# Editing a minibinder against restriction endonuclease subunit S

The target is a bacterial restriction endonuclease subunit S.

Target sequence: MEYKKFTALFTDVTKIGTKIPKDEYLTTGKNIIIDQGKDSIAGYTDRQKGIFEEVPVIVFGDHTRIVKYIDKPFFLGADGVKVLKSKEKESNYKYLYYALKAAHIPNTGYNRHFKWLKQINMNYPDLNEQKNIVDILDSLTRIIKVRQKELAFFDKLIKARFVEMFGDPISNKKSLNFKNKLATGLK

Starting binder sequence: DEFIDLALIVYDSYKNKNNRSPEVIKLFDEFFEKMEKDGDDDDDDDDDEEREFFHFLFQFAYEIRKKQ

This is the structural model for those sequences.
């Protein structure tokens, strides 16, 4: 198994990006804002000057340890965002995303974590093996999403059928029995 | 938990291709042991469980990468 240091694979290009203050985020707009939060898009801005266009990139949340793959021009959100470009002449950015996301980074609470990335070695096989790994992970991710969607759909269907069979649970004694069933293991 | 169920889905999806490899069997055994010990742990483990699951997925993809 071939390994390369994080610092041999990535350069930090955060300085090139333009940060948007949180109080300026729009709910809709021309350009996306990427921060270190769980949402893939944190908000929008109508600004054009200073947009980061050299995509794809990997975004790392210094405090959250969240890793994002970004393939559209974007603006940076609040503090803690690290924007990473590959140092390799030919790069599979989807592989870099998956490999970084799989890396074990210590959870030290609300602290900066980028320093720990600088110390890690990453699995870095040849580009053909990287493609095979990406193809497998893309397929697995799709299977997992479909299964989670099915579970959410069945949950919605069960709730709707429960109301149809038992009436409004808040307005009568059946509502009390329904809540007891949820508490005791209708999970 | 959710991640144990998802790991079983992964197993079922590939059981005929790679379920006999000692390395793959070991990956599933180690992951299930980790998830069993987290059953009564604090809320900080929710984000850590997701990271452990993805680490498991990556290792699985690495082990089967040559068998496509």
């Amino acid at each position: 198994m071939e390994y390369k240091k994080f610092t041999a694979l990535f350069t930090d290009v955060t300085k090139i990006g333009t940060k948007i203050p949180k109080d300026e985020y729009l709910t809709t707009g021309k350009n996306i804002i990427i921060d270190q939060g769980k949402d893939s898009i944190a908000g929008y801005t109508d600004r054009q000057k200073g947009i980061f266009e050299e995509v794809p990139v990997i975004v790392f949340g210094d405090h959250t340890r969240i890793v994002k793959y970004i393939d559209k021009p974007f603006f940076l959100g609040a503090d803690g965002v690290k924007v990473l470009k590959s140092k390799e002449k030919e790069s599979n950015y989807k592989y870099l995303y998956y490999a970084l996301k799989a890396a074990h980074i210590p959870n030290t609470g609300y602290n900066r974590h980028f320093k720990w990335l600088k110390q890690i070695n990453m699995n870095y096989p040849d580009l053909n093996e990287q493609k095979n790994i990406v193809d497998i992970l893309d397929s697995l991710t799709r299977i997992i999403k479909v299964r989670q969607k099915e579970l959410a759909f069945f949950d919605k269907l069960i709730k709707a059928r429960f109301v149809e069979m038992f009436g409004d649970p808040i307005s009568n004694k059946k509502s009390l029995n329904f809540k007891n069933k949820l508490a005791t293991g209708l999970k | 938990d959710e991640f144990i169920d998802l790991a079983l889905i992964v197993y079922d999806s590939y059981k005929n291709k790679n379920n006999r490899s000692p390395e793959v069997i070991k990956l599933f055994d180690e992951f299930f042991e980790k998830m069993e010990k987290d059953g009564d742990d604090d809320d900080d483990d929710d984000d850590d469980e997701e990271r452990e699951f993805f680490h498991f997925l990556f290792q699985f993809a690495y082990e089967i990468r040559k068998k496509q």

Every structure and binding outcome described here is a computational prediction, with nothing measured in the lab.

## 1. Leu57Ala/Arg65Lys

Both edits fall in the binder's third helix. Leu57 rests against the target's Ile144, while the binder's Arg65 lies along target Ile133 and forms a salt bridge with Glu129. How does this variant stack up against the running best, for now the starting design?

It is predicted to fall far behind and is dropped. No reliable bound arrangement emerges, so there are no new contacts to inspect. Alanine removes hydrophobic bulk and lysine offers fewer hydrogen bonds than arginine, and either could be responsible.

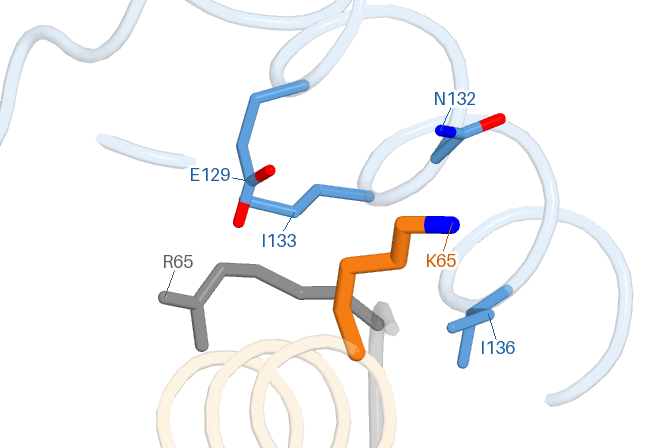
Arg65Lys beside target Glu129, Asn132, Ile133 and Ile136, with the old side chain gray, the new one orange and target residues blue. Dashes in these pictures mark polar contacts in a single prediction; the text goes by what most predictions agree on, which may be fewer bonds.

## 2. Phe53Tyr/Phe58Trp/Gln68Trp

In the binder's third helix, Phe53 touches target Ile144, and Phe58 sits among target Tyr95, Tyr98, Ala99, Ala102 and Leu137. The terminal Gln68 grazes target Asn132 and Ile136. Do these edits compromise recognition of the target?

Yes, predicted recognition suffers badly. Trp58 adds target Ile133 and Trp68 meets Ile136, but the binder shifts and Tyr53 has no lasting partner. A new hydroxyl or a larger ring may fit this nonpolar surface poorly.

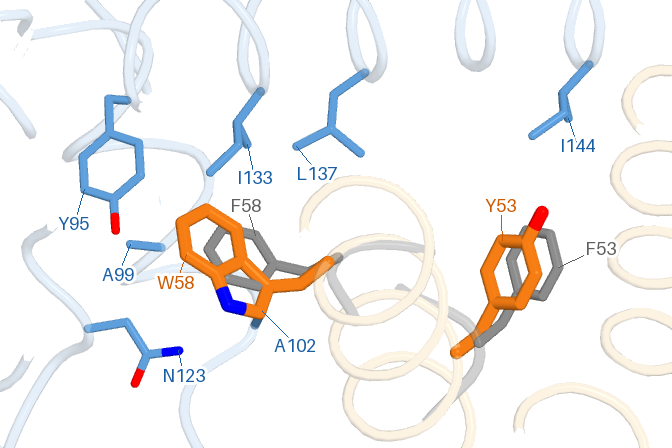
Phe58Trp and Phe53Tyr with target residues including Tyr95, Ala102, Ile133, Leu137 and Ile144.

## 3. Ser13Trp/Ala61Met

Ser13, in the binder's first helix, just reaches target Ile143. Ala61, in the third, nestles against target Ile136 and Leu137. Is binding diminished when both grow?

Yes, predicted binding drops sharply, and the binder cannot be placed with confidence. Methionine may crowd a spot where the helices meet closely, though the bulky tryptophan could equally be to blame.

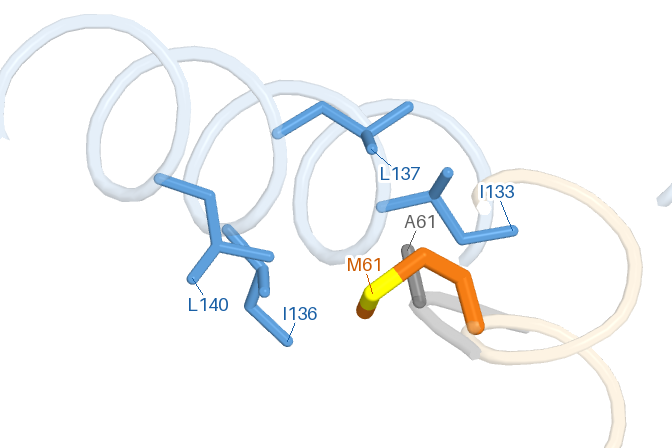
Ala61Met with target Ile133, Ile136, Leu137 and Leu140.

## 4. Glu2Tyr/Glu52Thr/Phe53Tyr

Glu2, in the binder's opening loop, hydrogen-bonds to target Gln148. In the third helix, Glu52 hydrogen-bonds to target His104 and Phe53 leans on target Ile144. How does this variant compare with the running best?

It trails far behind in predicted binding. Tyr2 keeps the bond to Gln148, but Thr52 loses His104 and Tyr53 only skims Ile144 as the binder moves. Threonine is probably too short to stand in for glutamate. Tyr53 again makes less contact than phenylalanine, although neither step isolates it.

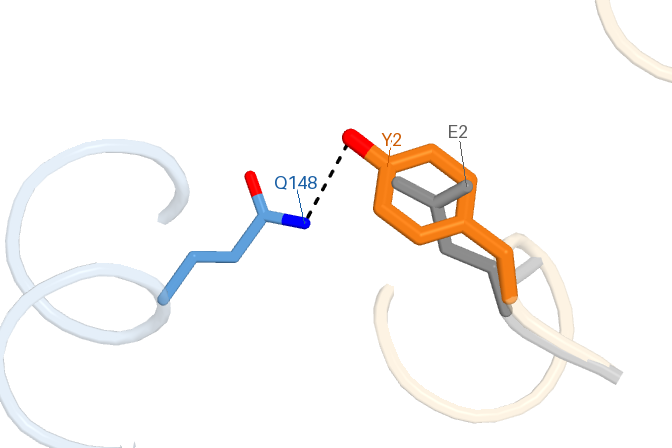
Glu2Tyr beside target Gln148, with the old binder overlaid on the new pose.

## 5. Leu6Ile/Phe58Leu

Leu6, in the binder's first helix, touches target Ile144, and Phe58 fills the target pocket around Tyr95, Tyr98 and Leu137. Do these hydrophobic swaps compromise recognition?

Yes, modelled recognition is poorer. Ile6 keeps Ile144 and adds target Gln148, but Leu58 retains only target Ala102. The binder also shifts, breaking the salt bridge from Asp47 to target Lys38. A plausible reading is that leucine cannot span the pocket as a flat aromatic ring does.

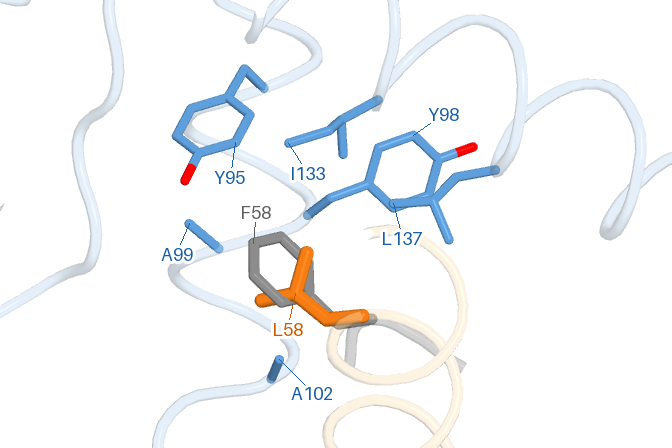
Phe58Leu with target Tyr95, Tyr98, Ala99, Ala102, Ile133 and Leu137.

## 6. Phe54Asn/Tyr62Phe

This step changes two aromatics in the binder's third helix. Phe54 lies against target Tyr98, Lys101 and Ala102, and Tyr62 against target Met1, Asn123 and Ile133. Is binding diminished in this variant?

No, it is predicted to be enhanced, and both edits enter the running best. Asn54 keeps only Lys101, while Phe62 adds target Tyr95 and Pro125. The binder resettles, with Asp12 forming a salt bridge to target Arg147 and Arg51 trading a backbone hydrogen bond at target Thr64 for one at Leu100. Shedding the hydroxyl may let ring 62 sit more snugly, or the smaller residue 54 may allow the move.

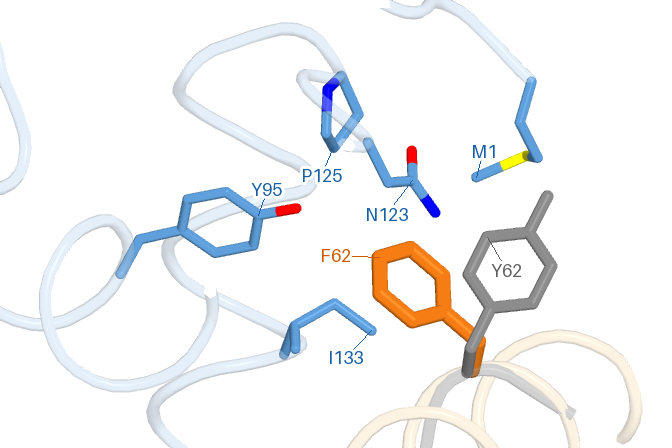
Tyr62Phe with target Met1, Tyr95, Asn123, Pro125 and Ile133, the old binder overlaid on the new pose.

## 7. Tyr11Phe/Asp47Asn

Tyr11, in the binder's first helix, has no consistent target partner. Asp47, in the third, now only brushes target Lys38 and Arg65. How does this variant stack up against the running best?

Its computed binding is far weaker. Asn47 hydrogen-bonds to the backbone of target Thr64, but the binder moves and Asp12 parts from target Arg147. Removing a negative charge near two basic residues may cost more than the new bond returns.

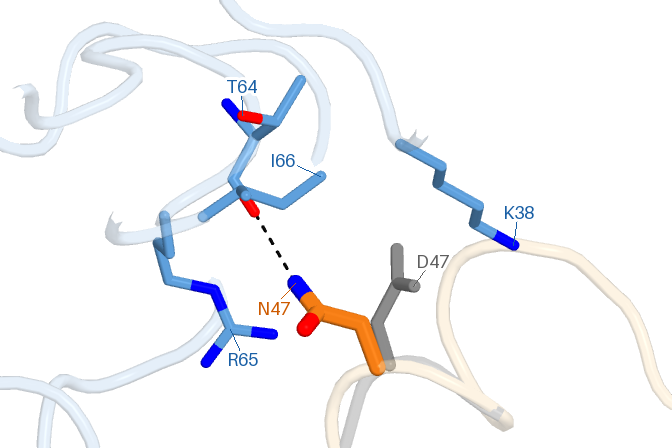
Asp47Asn with target Lys38, Thr64, Arg65 and Ile66.

## 8. Lys15Asp/Arg20Asn/Asp44Val

These binder residues sit in the first helix, a loop and the third helix, respectively, and none stays in touch with the target. Does changing them compromise recognition?

Yes, severely, according to the prediction. The replacements make no lasting contacts either, yet the binder shifts, with Ile9 losing target Arg147 and Val10 losing target Ile144. Contacts at the edited sites do not explain this. Altered charge or valine's low helix propensity might.

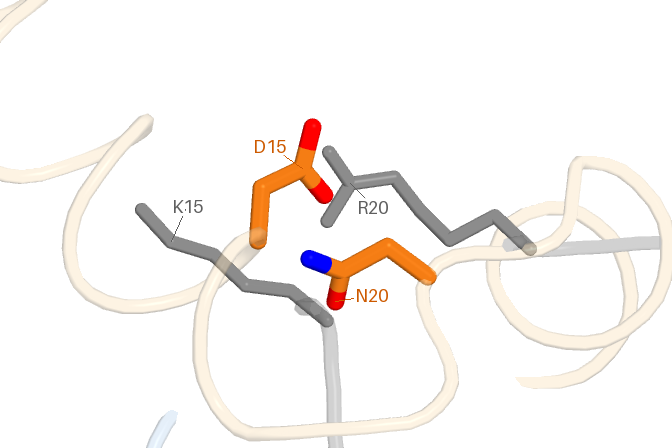
Lys15Asp and Arg20Asn, with the old binder overlaid on the new pose and no target residue near enough to draw.

## 9. Leu8Thr/Ile9Tyr/Gln68Leu

In the binder's first helix, Leu8 has no regular partner, while Ile9 rests on target Ile144 and Arg147. Gln68 grazes target Ile136. Is binding diminished by these edits?

Yes, it is predicted to be greatly diminished. None of the new side chains holds a contact, and the repositioned binder loses the Asp12 salt bridge. Tyrosine may be too large for position 9, and threonine may also weaken the helix.

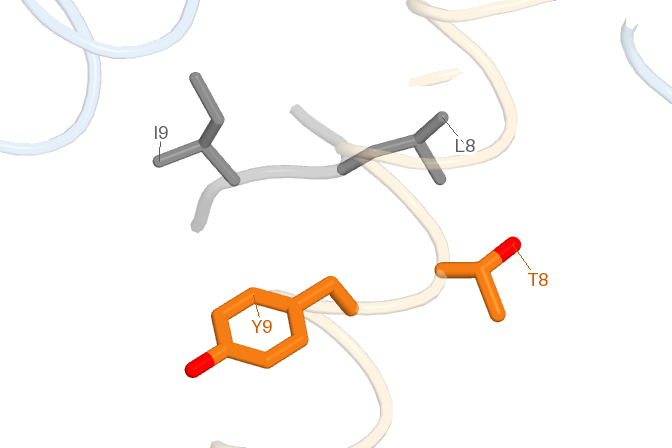
Ile9Tyr and Leu8Thr, with the old binder overlaid on the new pose and no target residue within drawing range.

## 10. Lys15Asn/Arg51Lys

The binder's Lys15 lies off the interface. Arg51, in its third helix, hydrogen-bonds to the backbone of target Arg65, Leu100, Lys101 and Ala103 and touches Ile105. Where does this variant stand against the running best?

Far behind it in predicted binding. Of those partners Lys51 keeps only target Arg65, and the binder shifts. Lysine preserves the charge, but its single amino group probably cannot reproduce the network made by arginine's broad guanidinium group.

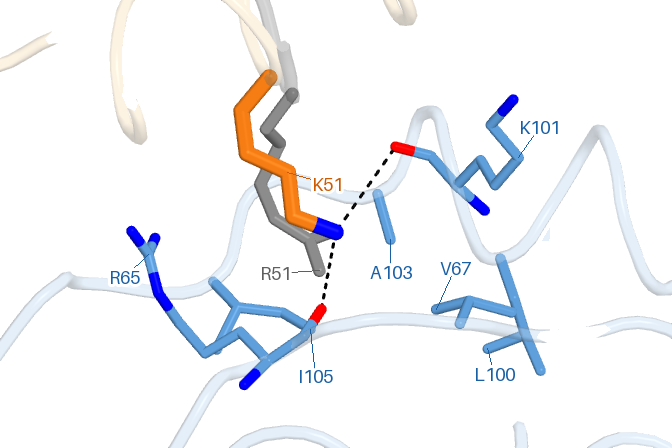
Arg51Lys with target Arg65, Val67, Leu100, Lys101, Ala103 and Ile105.

## 11. Leu6Ile/Asp12Glu

Along the binder's first helix, Leu6 now touches target Ile144 and Gln148, and Asp12 pairs with target Arg147. Do these conservative edits compromise recognition?

Yes, predicted recognition declines. Ile6 keeps both partners, but Glu12 makes no salt bridge, perhaps because its extra length misplaces the charge. Leu6Ile also featured in the setback of step 5, so its branching near the backbone may contribute.

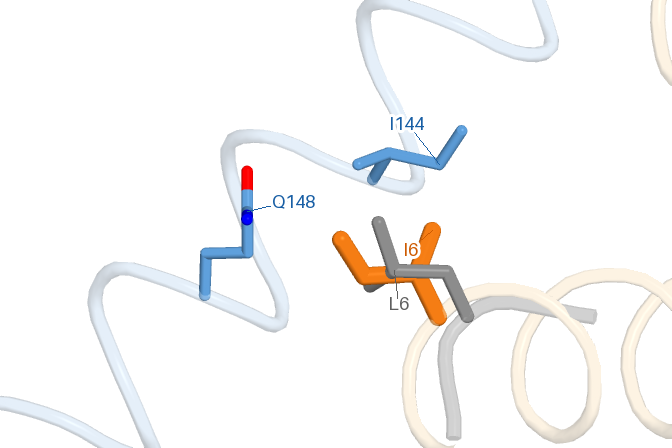
Leu6Ile with target Ile144 and Gln148.

## 12. Phe60Leu/Gln68Met

Phe60, in the binder's third helix, leans on target Leu140, while Gln68 lightly touches target Ile136. Is binding diminished in this variant?

No, modelled binding is about the same, and the running best stays as it is. Leu60 hardly reaches Leu140 while Met68 settles onto Ile136, so a loss and a gain may cancel. The Asp12 salt bridge also disappears, suggesting that it is not indispensable.

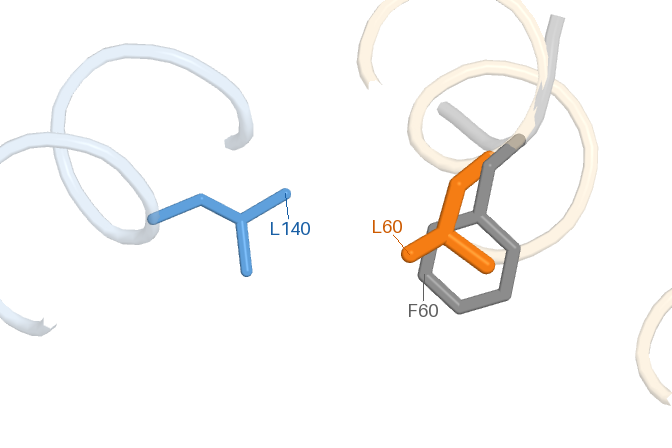
Phe60Leu beside target Leu140.

## 13. Ser13Met/Arg51Asp

The binder's Ser13 skims target Ile143. Arg51 makes its backbone hydrogen bonds close to the like charge of target Arg65. How does this variant stack up against the running best?

It is predicted to fall behind. As the binder shifts, Asp51 forms a salt bridge with target Arg65 and Met13 meets target Leu140 and Ile143, but the backbone bonds vanish. Aspartate's side chain cannot donate them, and they seem to be worth more than the new contacts.

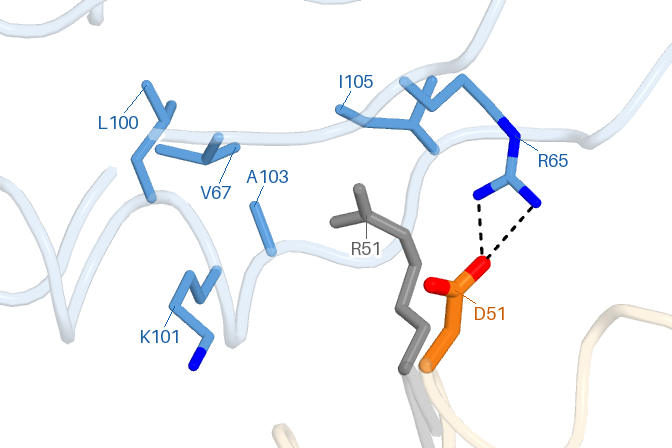
Arg51Asp with target Arg65, Val67, Leu100, Lys101, Ala103 and Ile105.

## 14. Leu6Glu/Asp44Ser

The binder's Leu6 sits against target Ile144 and Gln148, and Asp44 has no stable partner. Does this pair of edits compromise recognition?

Yes, computed recognition is much poorer. Glu6 ends up at target Val146, Ser44 stays unengaged, and binder residues 9, 10 and 12 all lose contacts. A charge probably sits badly against Ile144 and displaces the first helix.

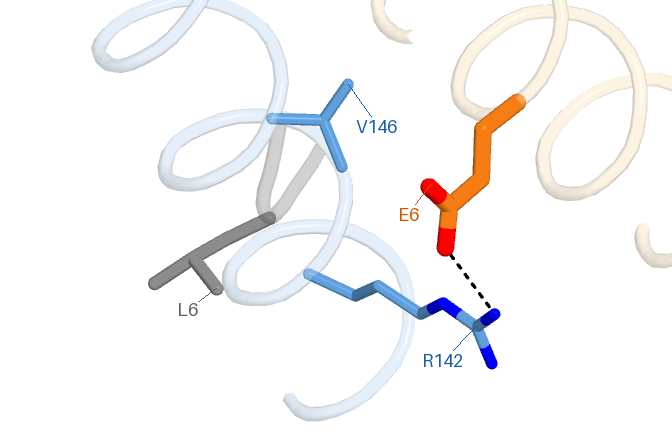
Leu6Glu with target Arg142 and Val146, the old binder overlaid on the new pose.

## 15. Asp1Met/Ser13Asp/Lys15Leu

Neither Asp1, at the binder's tip, nor Lys15 holds on to the target, and Ser13 only brushes target Ile143. Is binding diminished in this variant?

No, predicted binding is enhanced, and all three edits are carried forward. Met1 lies against target Gln148 and Leu151, Asp13 grazes target Leu140 and Ile143, and Leu15 stays off the interface. Methionine may extend the hydrophobic contact along the target helix, though leucine could also help by stabilizing the binder's own helix.

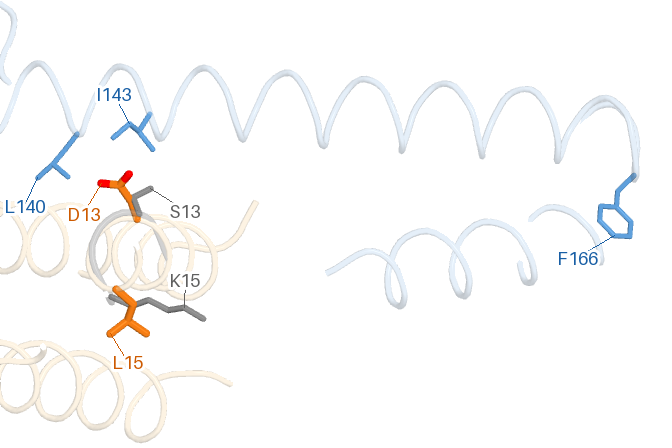
Ser13Asp and Lys15Leu with target Leu140, Ile143 and Phe166.

## 16. Val10Leu/Asn18Gly

Val10, in the binder's first helix, touches only target Ile144, while Asn18, in the following loop, makes no lasting contact. How does this variant compare with the running best?

It comes out ahead in predicted binding and becomes the running best. Leu10 spans target Leu140, Ile143 and Ile144, and the binder's Ile64 and Arg65 gain target Leu140 and Ile136, respectively. Leucine's longer reach likely fills space that valine leaves open. Gly18 has no partner, but may ease the turn.

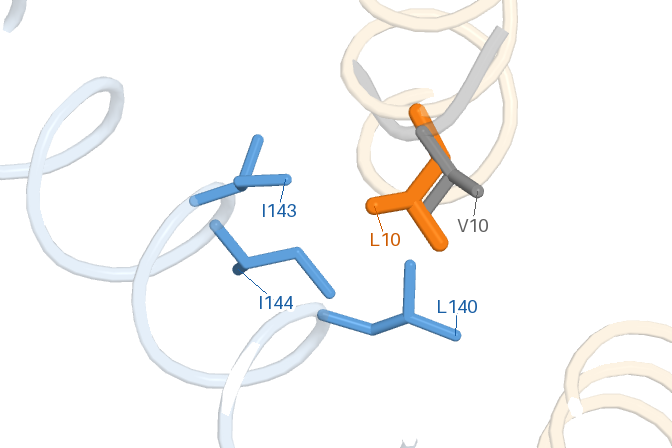
Val10Leu with target Leu140, Ile143 and Ile144.

## 17. Leu6Lys/Leu57Ala

The binder's Leu6 rests on target Ile144, and Leu57 now sits against target Leu137 and Leu140. Does replacing both compromise recognition?

Yes, predicted recognition falls steeply, with no dependable placement of the binder, and the edits are dropped. Lost hydrophobic packing is a likely cause. That fits steps 1 and 14, although neither position is ever changed alone.

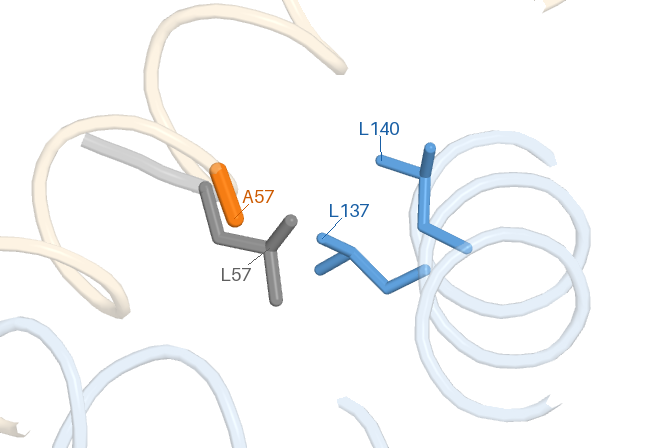
Leu57Ala with target Leu137 and Leu140.

## What this target wants from a binder

The best design overall comes from step 16 and carries Asp1Met/Val10Leu/Ser13Asp/Lys15Leu/Asn18Gly/Phe54Asn/Tyr62Phe. It is predicted to bind far better than the start, with a confidently modelled interface.

Final binder sequence: MEFIDLALILYDDYLNKGNRSPEVIKLFDEFFEKMEKDGDDDDDDDDDEEREFNHFLFQFAFEIRKKQ

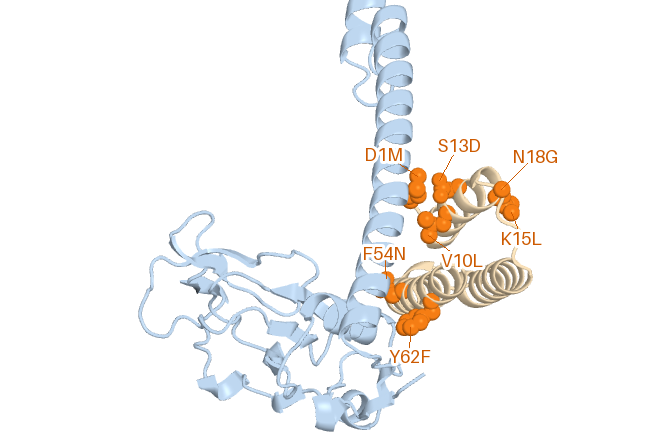
The final complex, with the target pale blue, the binder pale orange and side chains that differ from the start as orange spheres.

The predictions favor a hydrophobic face covering the target helix from Ile133 to Ile144. On the binder, that means leucines at 6, 10 and 57, isoleucines at 9 and 64, phenylalanine at 53 and a small alanine at 61, with Met1 extending the edge. Phenylalanine also suits position 58, in the pocket by target Tyr95 and Tyr98, and position 62, near target Asn123. Position 60 appears more tolerant, and 54 can be small and polar.

Among polar contacts, the predictions favor arginine at binder position 51, where it bonds to the target backbone. The best design also pairs Asp48 with target Arg65, Glu52 with target His104, Asp12 with target Arg147 and its own Arg65 with target Glu129.

Because edits always come in groups, single culprits remain uncertain. Still, the predictions disfavor variants that put a charge at binder position 6, shrink 57, resize 58, enlarge 9 or 61, add a hydroxyl at 53 or replace Arg51. Even edits away from the interface deserve care, since they can move the whole binder.